The target is the nucleotide exchange factor GrpE from Actinomycetes: MRSELAGLHEQAKFLNGVLDRLHAENERLRNAESQRSVQPALRELMKLADDWGGRGASLREQPDGDDLAKLCGEVVEDVLLVLERQGFERFHAEVGAEFDRQEQRAVGTLPTDDGALDGRIAQYRKPGFRADGRVVRFAEVVLHKVTPPPAP

The starting nanobody, numbered sequentially rather than by an antibody scheme: EVQLVESGGGLVQPGGSLRLSCAASGVTFSTNTIGWFRQAPGKGREFVATHWIAWYGGRTNYADSVKGRFTISRDNAGNSVYLQMNSLRAEDTAVYYCLFMEFDSDSDSDAVTYWGQGTQVTVSS

In silico complex, binder last:
């Protein structure tokens, strides 16, 4: 009787450990499945925002395009609002700040004769996005680059 | 091939005005940054003004030394960029260059930068 009870207690302890591990793994798999089913659509929304931003930029180069370009900007803001409601946090680079290669991608440079500006952000282009504290898209920036004087 | 041709430079008295123009030809895709830079003798190129398209709107930036005096603009129909320079000072004397920076929206490739030949602005009494 006492020996059988001790064996049952060891079985119960083992089974509780297995249940705890299965519960943790089940929770992990549910979270991963949720992210996989939603995240491709949210990435397409980022591309949609980029596409409408580009349409607005093109319209500003045309006569009488300013009103339509403003409408394109409003579409971009609406898409960004959807992304933010879904937990995608927009972030911008700041003009004058130091380049941060963990969150930013440099896509070009602009010359300067001010050495204090060298490698600092001259422009921002596209915002970055985070989800759950992780960067899912880098912000795009243009950096200052010190240009040497012309040769005599 | 993309070519930029500046014009409108010249000699002007202090307090005077000039309007620089930059005609762009050969542009094959959307330009996202336009700008003006200047270079005095023996110095590097100095930023004057840029207009760039942030994702959902235009942004304009000026050097502190020209704020309130200079205005960058674009003629959407003519592929031209302008710099209106008012209240000119002797320290504004330089060769002025226009810049176009183009980005390929469909790839991760770096921007391509184009410079004009320059136009001389001389401010003296």
């Amino acid at each position: 009787m006492r020996s059988e009870l001790a064996g049952l207690h060891e079985q119960a302890k083992f089974l509780n450990g297995v249940l705890d591990r299965l519960h943790a793994e089940n929770e992990r798999l549910r979270n991963a499945e949720s992210q996989r089913s939603v995240q491709p659509a949210l990435r397409e929304l980022m591309k949609l925002a980029d596409d409408w931003g580009g349409r607005g930029a093109s319209l500003r180069e045309q006569p009488d395009g300013d009103d339509l370009a403003k409408l394109c900007g409003e579409v971009v803001e609406d898409v960004l609002l959807v992304l933010e409601r879904q937990g995608f946090e927009r972030f911008h680079a700041e003009v004058g700040a130091e380049f941060d290669r963990q969150e930013q991608r440099a896509v070009g440079t602009l010359p300067t004769d001010d050495g204090a500006l060298d490698g600092r952000i001259a422009q921002y282009r596209k915002p970055g996005f985070r989800a759950d504290g992780r960067v899912v898209r880098f912000a795009e920036v243009v950096l200052h680059k010190v240009t040497p004087p012309p040769a005599p | 091939e993309v070519q930029l041709v500046e014009s409108g430079g010249g000699l002007v008295q202090p307090g005077g005005s000039l309007r620089l123009s930059c005609a762009a030809s050969g542009v094959t895709f959307s330009t996202n940054t336009i700008g003006w830079f200047r270079q005095a003798p023996g110095k590097g190129r100095e930023f004057v003004a840029t207009h760039w398209i942030a994702w959902y709107g235009g942004r304009t930036n000026y050097a502190d030394s020209v704020k309130g005096r200079f205005t960058i603009s674009r003629d959407n129909a003519g592929n031209s960029v302008y710099l209106q320079m008012n209240s000119l000072r002797a320290e504004d004397t330089a060769v002025y260059y226009c810049l176009f920076m183009e980005f390929d929206s469909d790839s991760d490739s770096d921007a391509v930068t184009y410079w004009g030949q320059g136009t001389q602005v001389t401010v003296s009494s």

All structures and binding outcomes described here are computed, not measured.

What does A54Q+Y56K do to the starting design, our first template? The variant ranks far worse. In the template, CDR2 residues Ala54 and Tyr56 rest against target Tyr124 and His92, respectively. Flexible polar replacements may spoil that packing, but the variant cannot be placed reliably on GrpE, so its contacts are unknown.

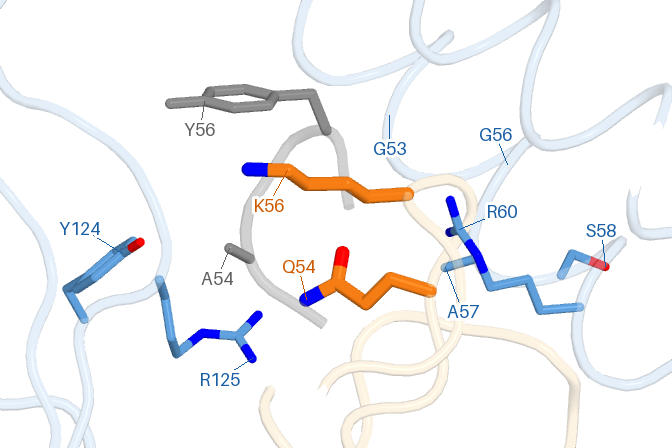
A54Q+Y56K laid onto the template's pose near target Gly53, Ala57 and Tyr124, with old side chains gray, new ones orange and target residues blue. Each close-up shows one of several predicted models, with close polar atoms joined by dashes; some don't hold up in repeat predictions, and the text doesn't count them.

How does S30Y+G57E+S105D fare? It is predicted to bind more tightly and becomes the template. In CDR3, Ser105 only grazes target Lys126, whereas Asp105 forms salt bridges with target Arg125 and Lys126. In CDR1, Tyr30 makes fuller contact with target Ser58, while Glu57 in CDR2 just reaches target Ala57. Charge pairing and added packing plausibly outweigh a lost contact between binder Gln39 and target Pro150, though no mutation is tested alone.

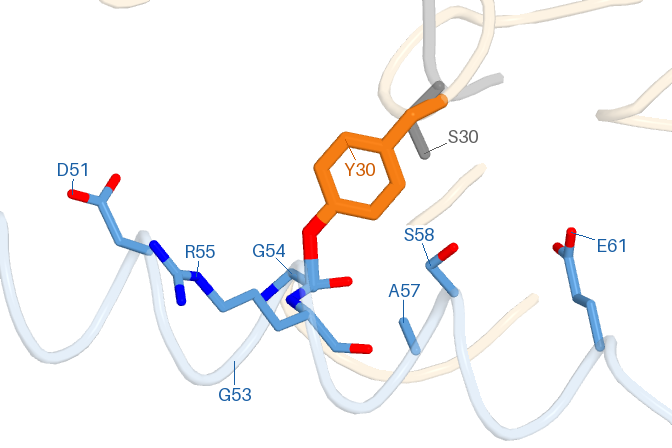
S30Y beside target Gly54, Arg55 and Ser58.

What follows from T33V+A54G+F103L? This variant ranks far worse, with no dependable pose. Valine lacks the hydroxyl available to Thr33, in CDR1, for hydrogen bonding to target Gln123. Glycine removes the methyl group of binder Ala54, and leucine replaces the CDR3 ring lying on target Val107, Arg125 and Val142. Any of these losses could matter.

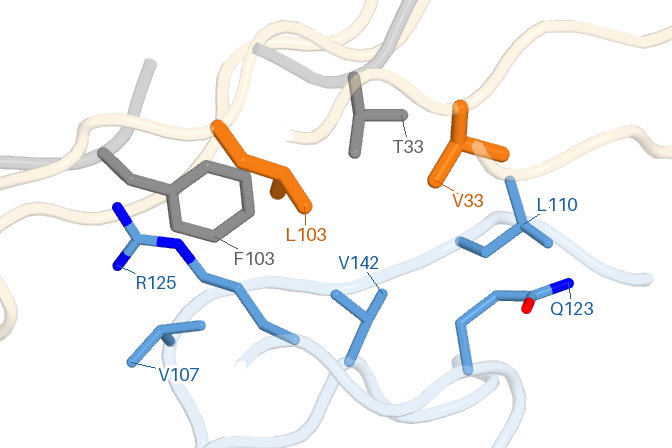
T33V and F103L with target Val107, Gln123, Arg125 and Val142.

Where does T33V+R59S+F103Y rank? Far worse than the template, and again the complex is uncertain. Besides changing binder Thr33, it shortens Arg59, a CDR2 hydrogen-bond partner of target Tyr124, and adds a hydroxyl to the ring beside the target's valines. Sharing T33V with the previous variant makes that mutation a suspect without isolating it.

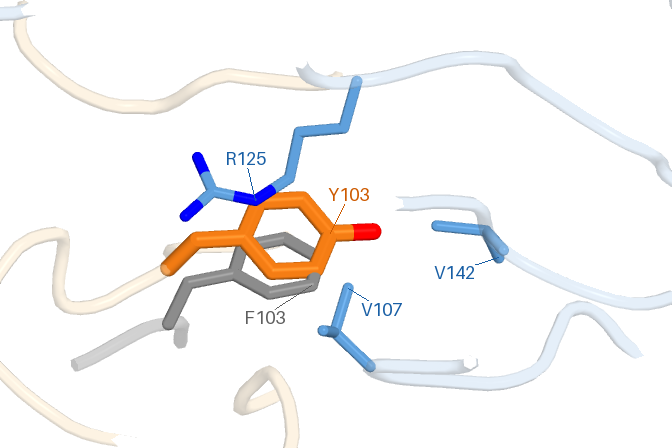
F103Y among target Val107, Arg125 and Val142.

What is the effect of D108T+T113G in CDR3? The nanobody is predicted to bind more weakly. Its Asp108 lies against target Arg105 and makes a backbone hydrogen bond to it, while its Thr113 brushes target Thr109. Neither replacement keeps a lasting contact. Binder Leu99, Met101 and Asp105 also lose interactions, suggesting that the whole loop shifts.

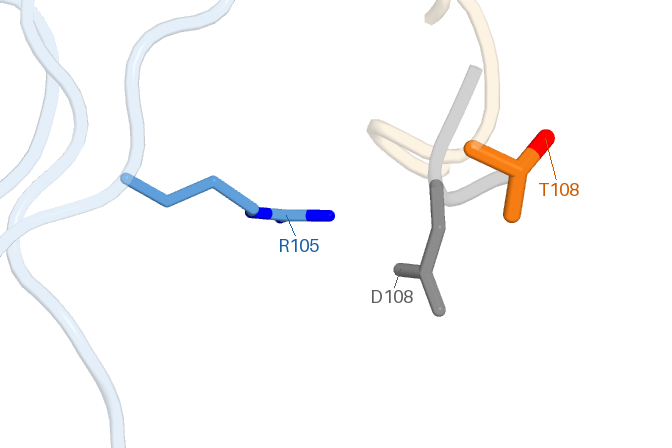
D108T next to target Arg105.

How does L99M+A111I, in the same loop, compare? It ranks worse. Binder Met99 only skims target Leu110, where leucine sits snugly. Binder Ile111 touches target Val107 but lacks alanine's backbone-to-backbone hydrogen bond with it, and the salt bridges of binder Asp105 disappear. Extra hydrophobic surface seems a poor trade for backbone pairing.

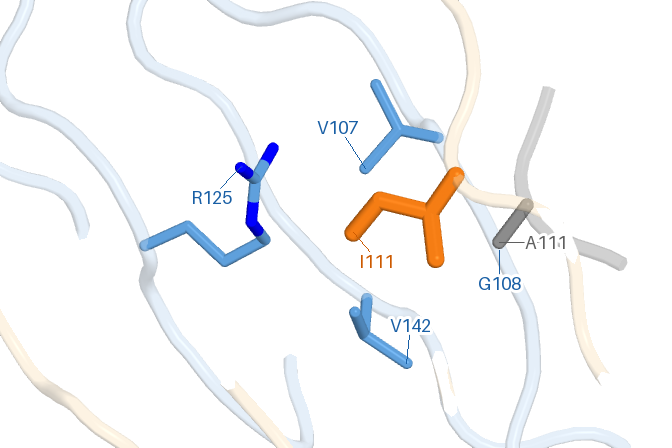
A111I near target Val107, Gly108 and Val142.

What happens with L99I+F103R? Predicted binding is weaker. Binder Ile99 scarcely reaches target Leu110, and Arg103 gives up phenylalanine's packing against target Val107, Arg125 and Val142. A positive charge probably suits neither the valines nor the arginine. Binder Thr33 gains a hydrogen bond to target Arg125, but Asp105 and Asp108 in CDR3 lose polar contacts.

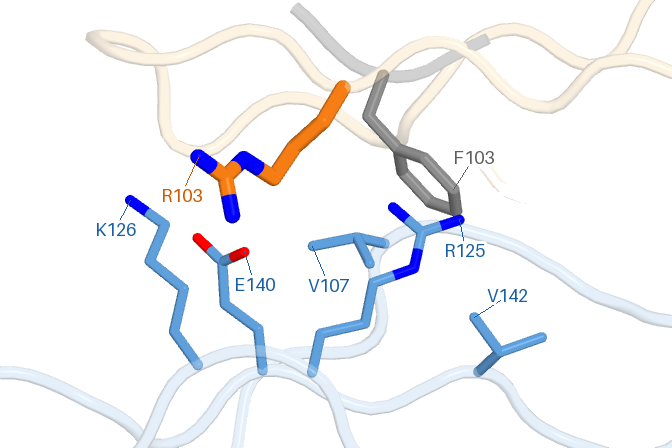
F103R with target Val107, Arg125, Glu140 and Val142.

What about Y30M+T31I in CDR1? The ranking is essentially unchanged, so the template stays. Binder residue 30 moves its packing from target Ser58 to Gly54, and residue 31 loses only a faint contact with target Arg125. Elsewhere, gains and losses may cancel: binder Tyr56 acquires a hydrogen bond to target Arg90, while binder Trp52 loses one to target Tyr124.

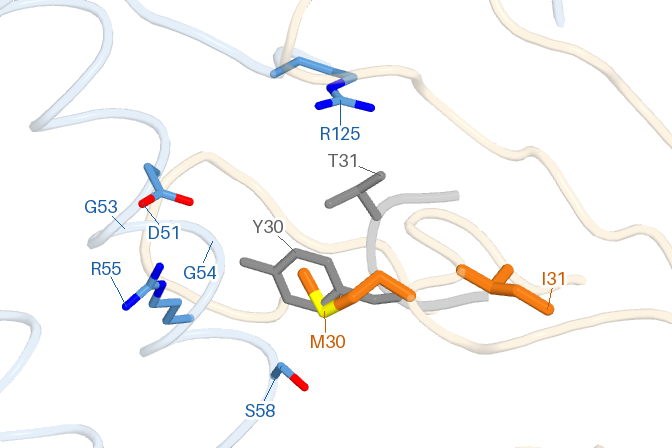
Y30M+T31I near target Gly54, Ser58 and Arg125.

How does Y30D+Y56W+D110N turn out? It ranks about level with the template and is not kept. Binder Asp30 loses touch with target Ser58, but Trp56 covers target Gly53 as tyrosine does, and Asn110, like aspartate, merely brushes target Ala106 and Val107. Binder Trp52 and Asp108 also lose hydrogen bonds, so the contacts do not fully explain the tie.

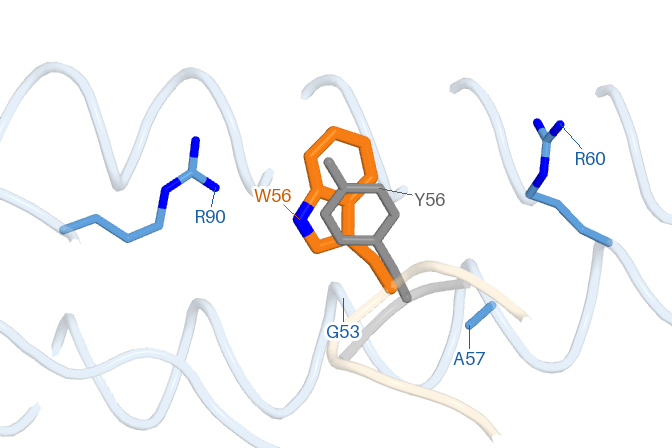
Y56W beside target Gly53, Ala57 and Arg90.

What comes of W55K+D108Q? The variant ranks far worse and has no trustworthy pose. In the template, Trp55 of CDR2 nestles among target Ala49, Val76, Leu80, Arg90 and Pro127. A thin, charged lysine is probably a poor substitute on this mostly hydrophobic patch, although changing binder Asp108 beside target Arg105 may contribute.

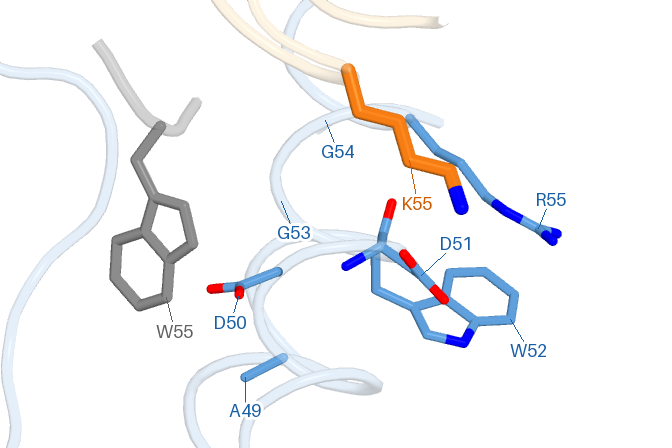
W55K laid onto the template's pose near target Ala49, Asp50 and Gly53.

What does T33R+L99P bring? A far worse ranking, with no reliable placement on the target. Arginine may be too long to replace binder Thr33 against target Gln123. Proline removes the leucine that meets target Leu110 and, lacking a backbone NH, may distort the base of CDR3.

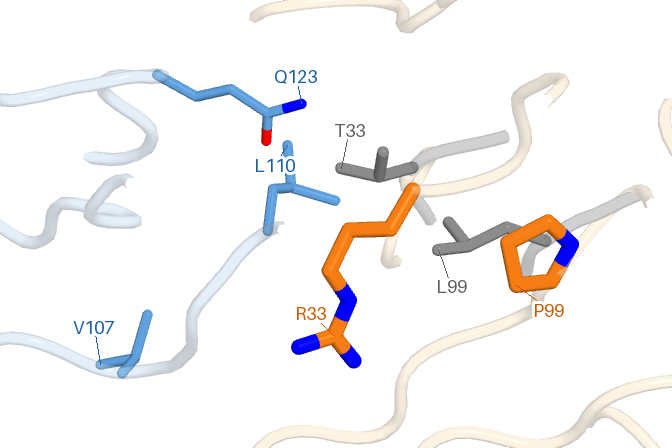
T33R+L99P laid onto the template's pose by target Val107, Leu110 and Gln123.

How does CDR2 respond to W52V+G58A? The variant ranks better and takes over as template. Binder Val52 keeps tryptophan's contact with target Gln123, though not its hydrogen bond to the backbone of target Tyr124. Binder Ala58, unlike glycine, leans on target Glu61, as binder His51 now does. In CDR1, Thr31 gains packing with target Gly54 and Thr33 a hydrogen bond to target Arg125. Binder Tyr30, Ala54 and Tyr56 lose contacts, so the benefit may come from the loops resettling.

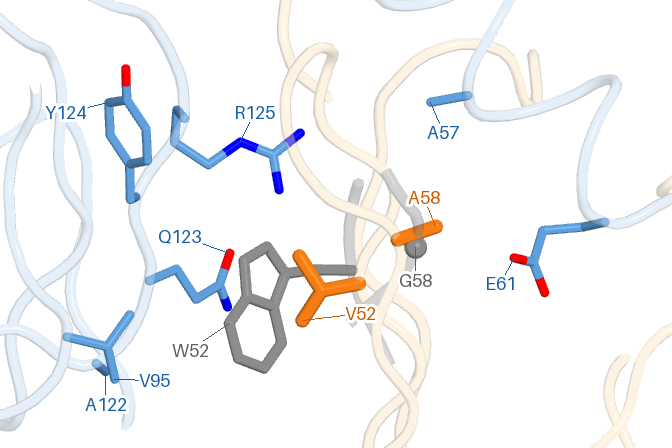
W52V+G58A with target Glu61, Gln123 and Tyr124.

What results from V52Y+D106K? The nanobody is predicted to bind more tightly, and both mutations enter the template. Its Tyr52 still lies on target Gln123, now offering a broad ring. In CDR3, Asp106 hardly meets target Lys47, whereas Lys106 settles against target Asp51. Those opposite charges may help, though no salt bridge is modelled and the two mutations' effects cannot be separated.

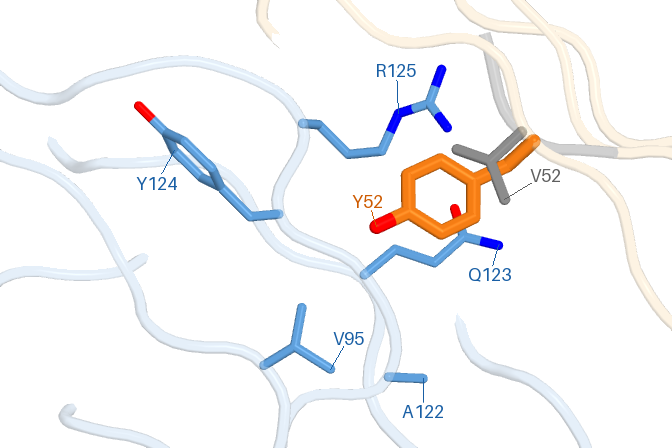
V52Y near target Val95, Gln123 and Tyr124.

Where does F103W+A111Y land? It ranks far worse. Binder Tyr111 preserves the backbone pairing with target Val107 and spreads over that residue and target Arg125, while binder Trp103 holds none of phenylalanine's contacts. The enlarged rings may compete for one surface, and new hydrogen bonds from binder Trp55 apparently do not compensate.

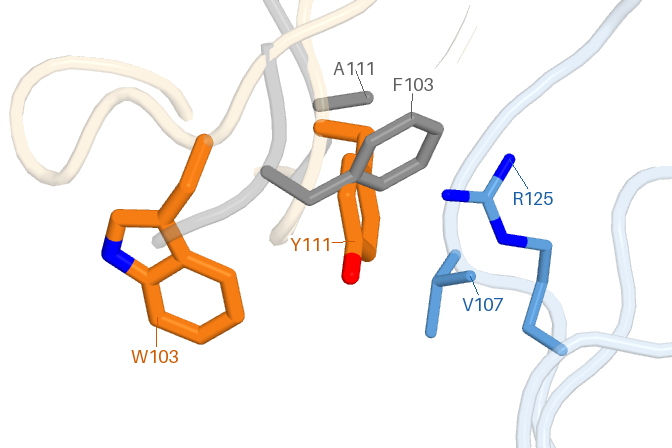
F103W+A111Y by target Val107 and Arg125, with the template laid onto the variant's pose.

What difference does N32D+D110G make? Binding is predicted to be much weaker. In this template, binder Asp110 forms a salt bridge with target Arg105; glycine loses it, only grazes target Val107 and may loosen CDR3. Binder residue 32 stays in marginal contact with target Arg125. The lost bridge is a plausible cause, but the earlier variant carrying D110N holds level without one, so flexibility or N32D may matter too.

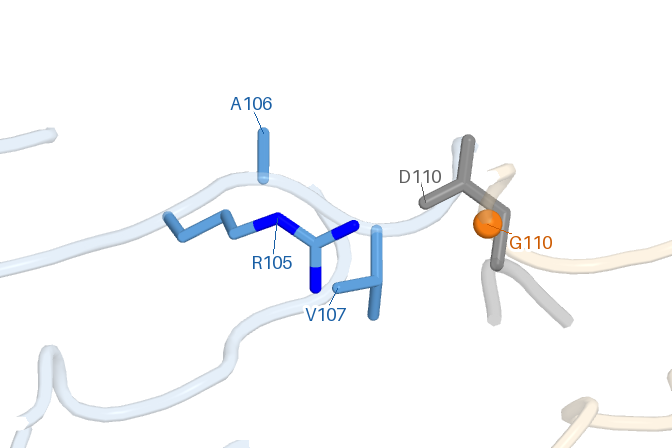
D110G beside target Arg105, Ala106 and Val107.

The best design overall carries S30Y+W52Y+G57E+G58A+S105D+D106K, ranks far better than the start and has a confidently predicted interface: EVQLVESGGGLVQPGGSLRLSCAASGVTFYTNTIGWFRQAPGKGREFVATHYIAWYEARTNYADSVKGRFTISRDNAGNSVYLQMNSLRAEDTAVYYCLFMEFDDKSDSDAVTYWGQGTQVTVSS

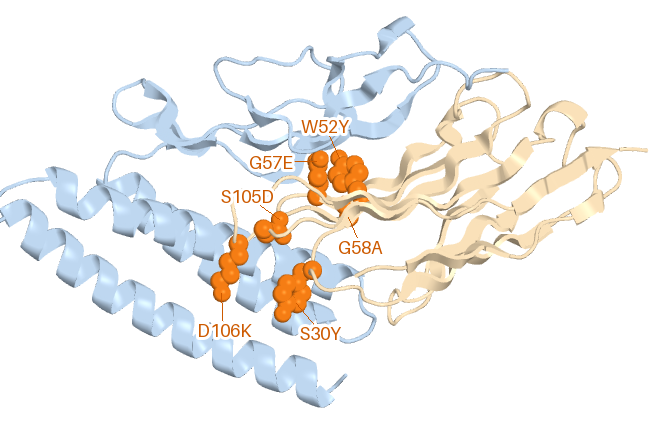
The final complex, with GrpE pale blue, the nanobody pale orange and side chains that differ from the start as orange spheres.

The predictions favor a binder that covers two largely hydrophobic patches on GrpE. Binder Trp55 occupies the one formed by target Ala49, Val76, Leu80 and Pro127. Binder Leu99, Met101 and Phe103 cover the strand residues Val107, Leu110 and Val142 of the target. Around these, the favored polar contacts join binder Thr33 to target Gln123, binder Asp110 and the Asp108 backbone to target Arg105, and the backbone of binder Ala111 to target Val107.

The modelled gains come in combinations: tyrosines at binder positions 30 and 52, acids at 57 and 105, alanine at 58 and lysine at 106, facing target Asp51. Binder positions 30 and 52 accept varied side chains, and 56 appears to accept another aromatic. With the caution that every variant changes several residues, the predictions argue against replacing binder Thr33, Trp55, Leu99, Phe103 or Asp108, altering Ala54, enlarging Ala111, or putting glycine or proline into CDR3.